Design review: a minibinder against an ImmA/IrrE family metallo-endopeptidase

A tyrosine on a short strand near the target's N-terminus marks this site, offering its backbone for strand pairing and its ring for packing. The target is an ImmA/IrrE family metallo-endopeptidase, possibly a single domain of it, from unclassified Candidatus Saccharibacteria. All structures and outcomes here come from computational prediction, and real binding may differ.

Target sequence: MVANGSPKTYTLESIEKVASDLHRDYADQKSLITIRQLKNLAESIGATVELVVFKPDTVSARVSGEDGSYKIQISESEPLPRQKFSLAHEIGHIILHDVDKEKEFVEYRKPILDYADSSLLYKETQANAFAAALLIPKEDAINVWDSVKDIDDFAEMFEVSKAAAYNRLSNLGLLEL

Starting binder, 74 residues: MLSPDDIFEAMRAALRYARARGWSREETRRFLRALGERFPVELPPAPPGTPLARIHDRLAEAGEEERARRRRRR

The two are predicted to dock like this:
């Protein structure tokens, strides 16, 4: 126990490094991490993963739990690339944000414009950053983009949506214009 | 070193500023990411000896390594 020591901290840079390492660990060193491999990661940190029908249909995913035991629920009505991102996003909340204290996080299909709490918006941004790095490590993004220079091919290589691919490439500064 | 509460409050203020200026969702996300890259944020508690606690150790270690690297380059 680090009872009287400084609390452990992270930065978004450390998220990139560790999410990339987790990718390597669970994807057997390959560029593509599958939803089954993401499920293995979730289970390793105490989460169960299930596909559900959400009502209302505006919810993409949910993580809940306490005392180190978590449940990740993913919308079964969304395509596989979206389900992968949602799963990675909820894993991000378990790792980075205190789900035990907050009790749950809910991901909506629509942008987070309706969030009343800017702290929650920031946490969603962190979970998105974690998910992007976990699905598409920086080195792999650079190498694949140098090879294909086509966003549809890039998205297909990682089994992510075109939007997720676009956002990752944009955030890494790899998109020309 | 800023506390996590101070960092979150700074992020809240930055978010309100970005909204007032009409920044796109993408611009706002990039801004928040850039702010977060430099400021350490406290990790939540994790039971000792668990895989989650080991991931937290790796996150903390990576952050210290990045700060040390930046100091050497300056």
């Amino acid at each position: 126990m680090v009872a009287n020591g400084s609390p452990k901290t992270y930065t978004l840079e450390s998220i990139e490094k560790v999410a990339s390492d987790l990718h390597r660990d669970y994807a057997d060193q390959k560029s593509l991490i599958t939803i089954r491999q993401l499920k293995n990661l979730a289970e390793s940190i105490g989460a169960t993963v299930e596909l559900v029908v959400f009502k209302p249909d505006t919810v993409s995913a949910r993580v809940s739990g306490e005392d180190g035991s978590y449940k990740i629920q993913i919308s079964e009505s969304e395509p596989l690339p979206r389900q992968k991102f949602s799963l990675a996003h909820e894993i991000g909340h378990i790792i980075l944000h205190d789900v035990d204290k907050e009790k749950e996080f809910v991901e909506y299909r629509k942008p987070i414009l309706d969030y009343a709490d800017s702290s929650l918006l920031y946490k969603e941004t962190q979970a998105n950053a974690f998910a992007a790095a976990l699905l598409i490590p920086k080195e792999d993004a650079i190498n694949v983009w140098d090879s294909v220079k086509d966003i549809d091919d890039f998205a297909e290589m990682f089994e992510v949506s075109k939007a997720a691919a676009y956002n990752r490439l944009s955030n890494l500064g790899l998109l020309e214009l | 070193m800023l506390s996590p509460d101070d960092i979150f409050e700074a992020m809240r203020a930055a978010l309100r500023y970005a909204r007032a200026r009409g920044w796109s969702r993408e611009e706002t996300r990039r801004f928040l990411r850039a702010l977060g890259e430099r400021f350490p944020v406290e990790l939540p508690p994790a039971p000792p000896g668990t895989p989650l606690a080991r991931i937290h150790d790796r996150l903390a270690e990576a952050g210290e390594e990045e700060r040390a690297r930046r100091r050497r380059r300056r």

That tyrosine is the target's Y10. The starting binder pairs a short strand with it, lays its third helix along the target's S14, V18 and L22, and touches the target's Y122 with its first helix. Each round makes substitutions in the incumbent, the best design so far, and is judged against it.

Round 1, P51T+L59N, ranks far worse. In the incumbent's third helix, P51 rests on the target's S44, while L59 packs against the target's Y10, S14, I15 and V18. The variant cannot be placed reliably. A polar amide in that largely hydrophobic pocket is a plausible cause, though the two substitutions are not separated.

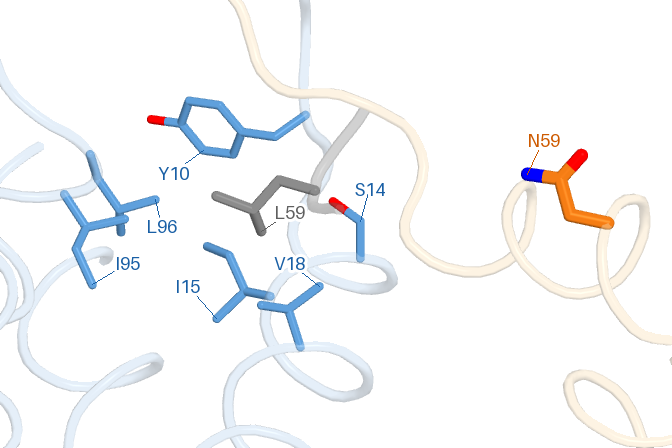
L59N near target Y10, S14, I15 and V18, with the variant laid onto the earlier pose, the old side chain gray, the new one orange and target residues blue. Dashes in these pictures mark polar contacts in a single prediction; the description keeps to bonds found in a majority of the models.

In round 2, L43D is predicted to bind much more weakly. The binder's strand residue L43 makes a backbone hydrogen bond with the target's K8 and packs on K8, T9 and Y10. With aspartate, the binding mode becomes uncertain. A short, charged side chain probably covers the tyrosine poorly, and aspartate is also a weak strand former.

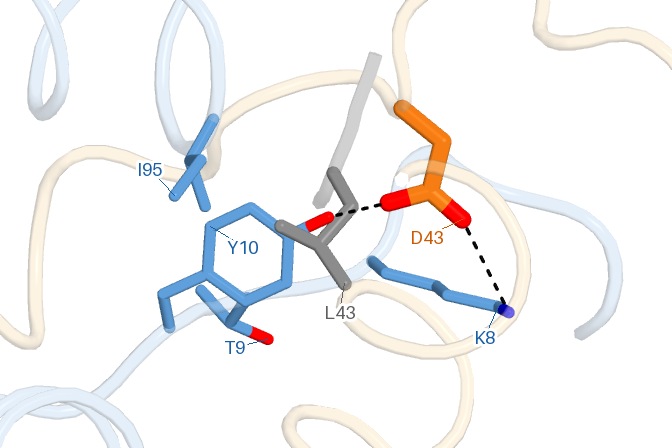
L43D with target K8, T9, Y10 and I95.

Round 3 tries P40Q+D57R, which is expected to hurt. The binder's P40, just before the strand, lies on the target's T9, and D57 in the third helix forms a salt bridge with the target's K8. No dependable pose emerges. Either a looser loop or a positive charge facing that lysine could be responsible.

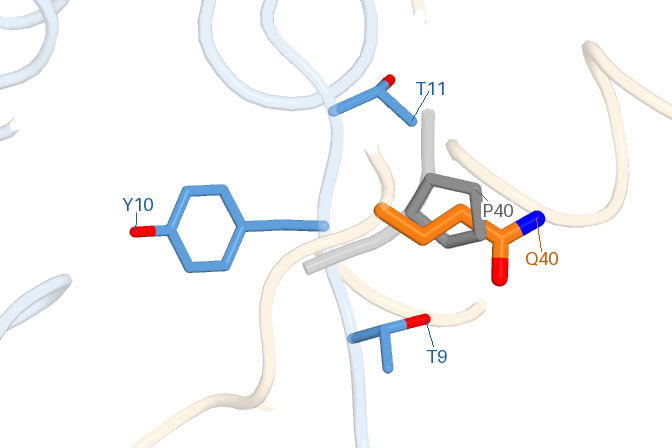
P40Q with target T9, Y10 and T11.

I55Q, in round 4, ranks worse. From the third helix, I55 packs on the target's L22 and I95, and the glutamine variant has no well-defined placement. This single substitution suggests that the patch needs a nonpolar partner, since an amide would find little to hydrogen-bond with there.

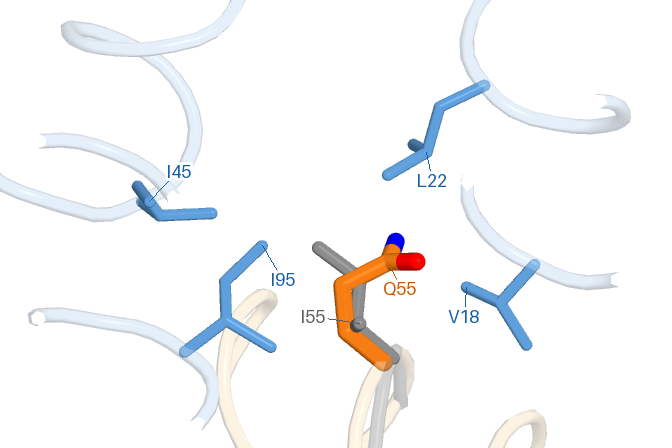
I55Q with target V18, L22, I45 and I95.

Round 5 combines R19E+E42Y+R58Y and ranks much worse. In the incumbent, R19 grazes the target's Y115, E42 packs on its P7, and R58 lies over its V18 while forming salt bridges with D21 and D25. The variant's position is unresolved. Losing those charge pairs may matter, but the cost cannot be assigned to any one substitution.

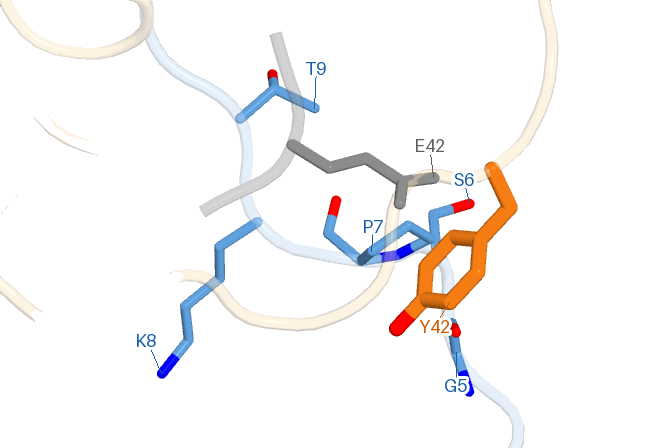
E42Y beside target G5 through T9, with the variant laid onto the earlier pose.

With A62S, round 6 is predicted to bind more weakly. The binder's A62 sits on the third helix against the target's S14 and K17, and serine leaves the pose in doubt. Perhaps a hydroxyl is awkward in this close fit, or serine supports the helix less well than alanine.

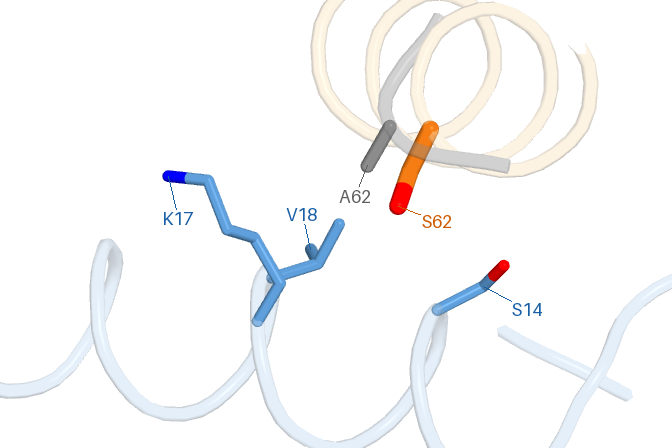
A62S with target S14, K17 and V18.

Round 7, E37Q+R58H, ranks about level, and the incumbent stays. In the second helix, E37 packs on the target's L12, whereas Q37 only brushes T11, L12 and E13. The binder's H58 gives up arginine's salt bridges but still covers the target's V18, and it packs on and hydrogen-bonds to D21. The charge pairs therefore seem replaceable, at least in this combination.

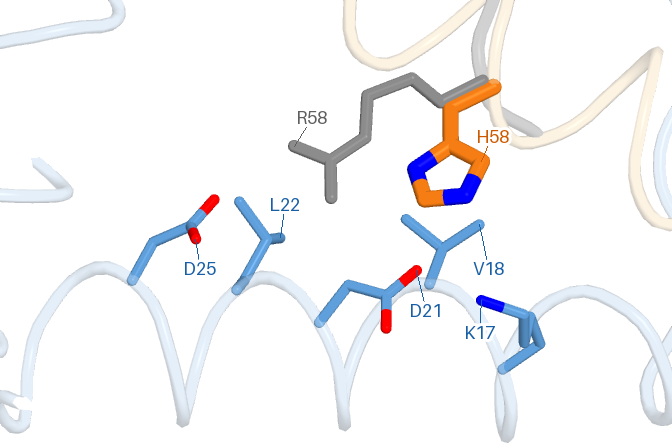
R58H with target V18, D21 and D25.

In round 8, L43R+I55L+L59N ranks worse. These binder positions normally cover the target's Y10, I15, V18, L22 and I95, and no trustworthy arrangement is found for the variant. A charge at 43 and an amide at 59 echo earlier losses, so little can be concluded about the conservative I55L.

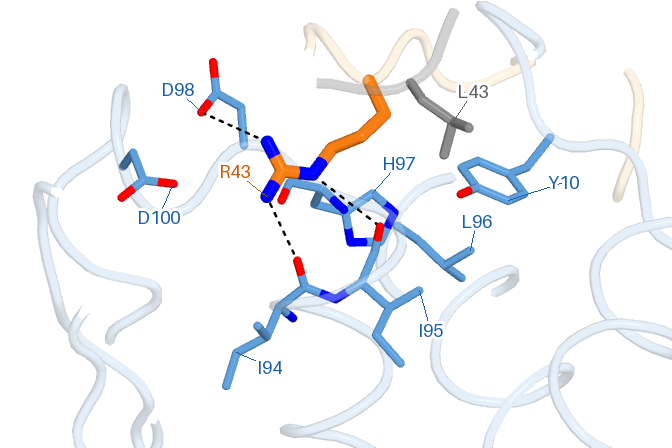
L43R with target Y10, I95, L96, H97 and D98.

Round 9, R30H+G36A+L43V, ranks better and becomes the incumbent. The binder's V43 keeps the backbone bond to the target's K8 and narrows its packing to Y10. In the second helix, H30 and A36 touch the target only lightly, as their predecessors did. The pose shifts: binder M11 gains packing on target L121, R19 hydrogen-bonds to the backbone of target L113, and E26 to target Y166. The binder's V41 loses its packing on target Y10, P44 its packing on target L96, and D57 its salt bridge. Valine suits strands and alanine suits helices, which may help, but no substitution is isolated.

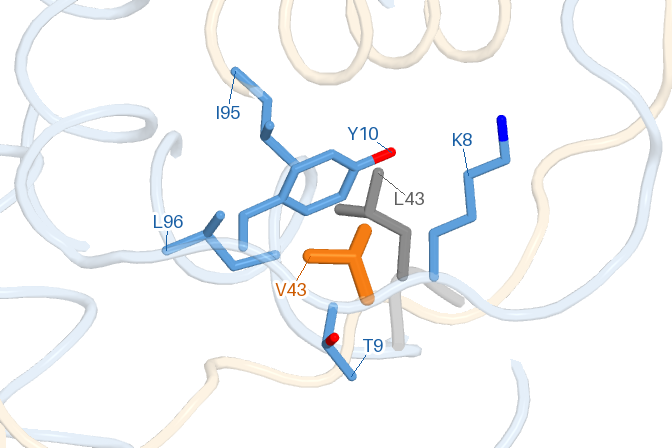
L43V with target K8, T9, Y10, I95 and L96.

E42I is expected to help in round 10 and is carried forward. On the binder's strand, E42 now packs on the target's T9, while isoleucine makes only glancing contact with P7, K8, T9 and L96. Binder R25 also leaves target P111. The contacts do not explain the gain; isoleucine's preference for strands might.

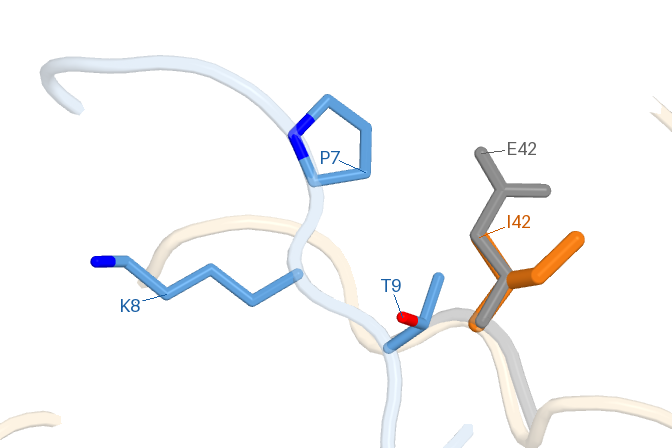
E42I with target P7, K8 and T9.

Round 11 tests E66Y, which ranks worse. Late in the third helix, E66 hydrogen-bonds to the target's T11 and S14, despite sitting near the like-charged E13. Tyrosine keeps the packing on T11 and E13 but loses the bonds, and binder P47 picks up target V2. The hydrogen bonds appear to be worth more than relief from the repulsion.

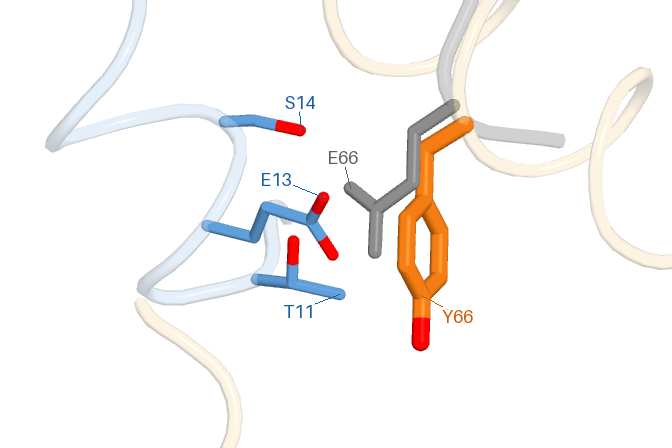
E66Y with target T11, E13 and S14.

For round 12, F8L+R12M+P45L is predicted to bind more weakly. In the first helix, L8 keeps phenylalanine's packing on the target's S119 and Y122 but loses S118, and M12 is as peripheral as the arginine was. The binder's P45 nestles against the target's A3, G5, S6 and P7, a stretch that leucine merely skims. Packing of binder M11 on target L121 and binder E37 on target L12 also disappears. Thinner packing overall may account for the result.

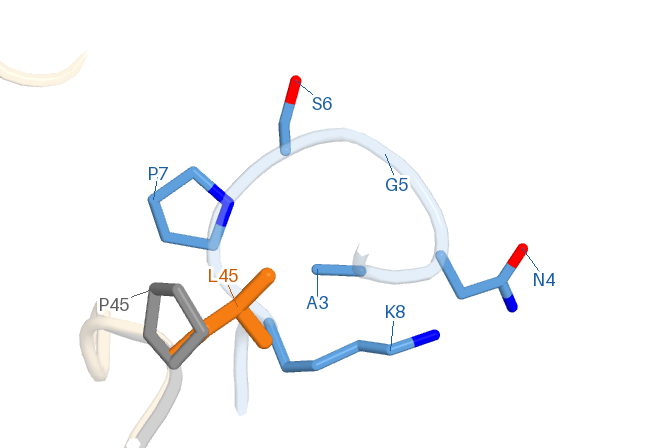
P45L with target A3 through K8.

Round 13, E66H+R70Y, ranks worse. The binder's H66 barely reaches the target's T11, E13 and S14, and Y70 loses arginine's faint contact with E13. Binder P45 also slips off target A3. As with tyrosine at 66, the missing hydrogen bonds are a likely cost, although R70Y may contribute.

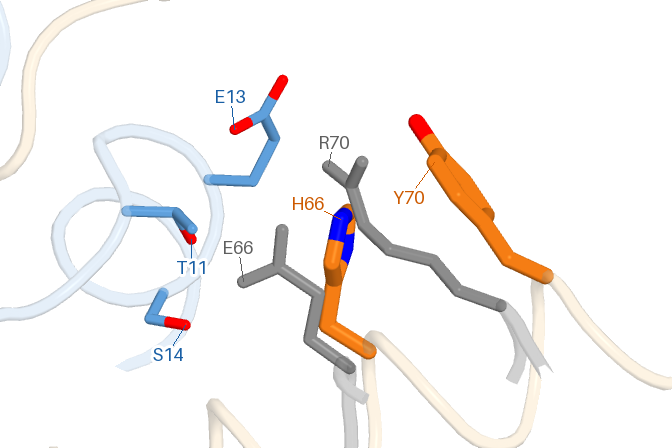
E66H+R70Y with target T11, E13 and S14.

In round 14, P4E+R33Y is predicted to bind more tightly and takes over as incumbent. In the first helix, P4 hardly meets the target's Y122, whereas E4 forms a salt bridge with K123, albeit near the acidic E102. In the second, R33 pairs with the target's E16 but lies close to its positive R168; Y33 instead packs on L121. Binder L15 and V41 gain packing on target Y115 and L96 respectively, while binder M11, R25 and E37 lose their contacts with target Y122, D114 and L12. The new charge pair or the new aromatic packing could drive the gain.

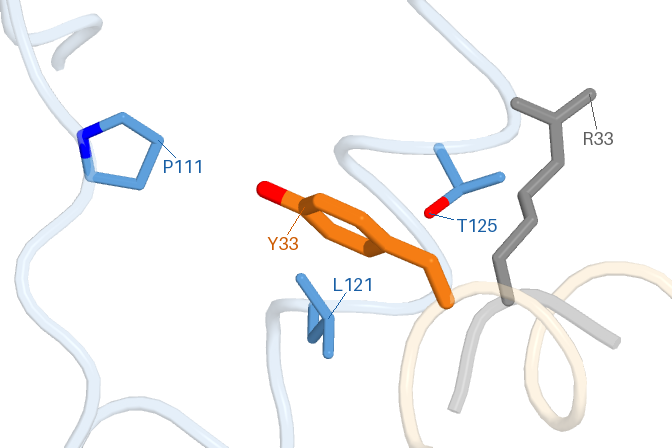
R33Y with target P111, L121 and T125, with the old binder laid onto the new pose.

Round 15, F8A, ranks better and is kept. By now the binder's F8 packs only on the target's S119, whereas alanine sits against Y122. Binder E4 and M11 also pack on Y122, and M11 reaches target T125, while the previous round's new packing by binder L15, Y33 and V41 is lost. Removing the ring seems to let the first helix settle onto the tyrosine, something the earlier leucine, tried only in combination, may have been too large to allow.

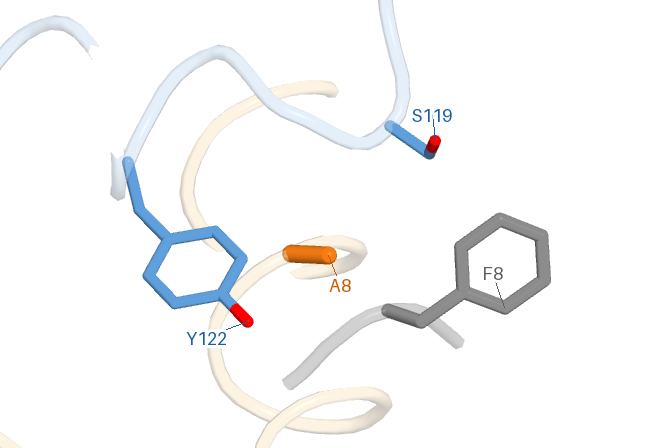
F8A with target S119 and Y122.

The best design carries P4E+F8A+R30H+R33Y+G36A+E42I+L43V. It ranks far better than the start, and its interface is predicted with confidence.

Final binder: MLSEDDIAEAMRAALRYARARGWSREETRHFLYALAERFPVIVPPAPPGTPLARIHDRLAEAGEEERARRRRRR

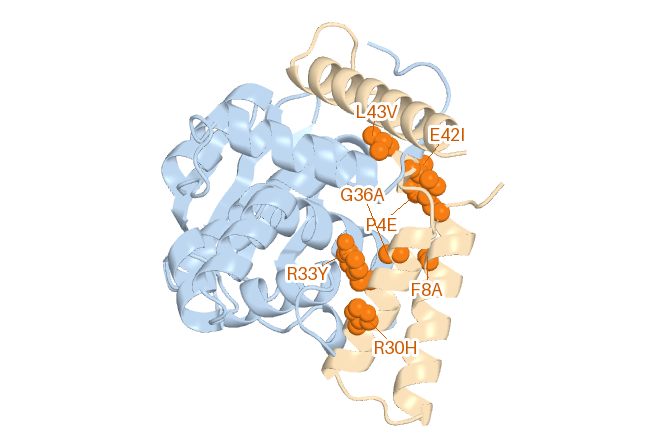
The whole final complex, with the target pale blue, the binder pale orange and the side chains that differ from the start as orange spheres.

The predictions favor a binder that pairs its backbone with the target's K8 and Y10 through positions 43 and 41, using nonpolar, strand-forming side chains such as V41, I42 and V43. On the third helix they favor hydrophobic I55 and L59 over the target's Y10, I15, V18, L22 and I95, alanine at 62, and glutamate at 66 to bond with the target's T11 and S14. Position 58 appears to accept arginine or histidine beside the target's D21 and D25. Around the target's Y122, the preferred first helix has a small residue at 8, with M11 packing alongside. Glutamate at 4, facing the target's K123, and tyrosine at 33, which ends up by its L12, E16 and N171, are supported as a pair. The predictions argue against a charge at 43, polar residues at 55 and 62, and a ring at 66, and less directly against asparagine at 59.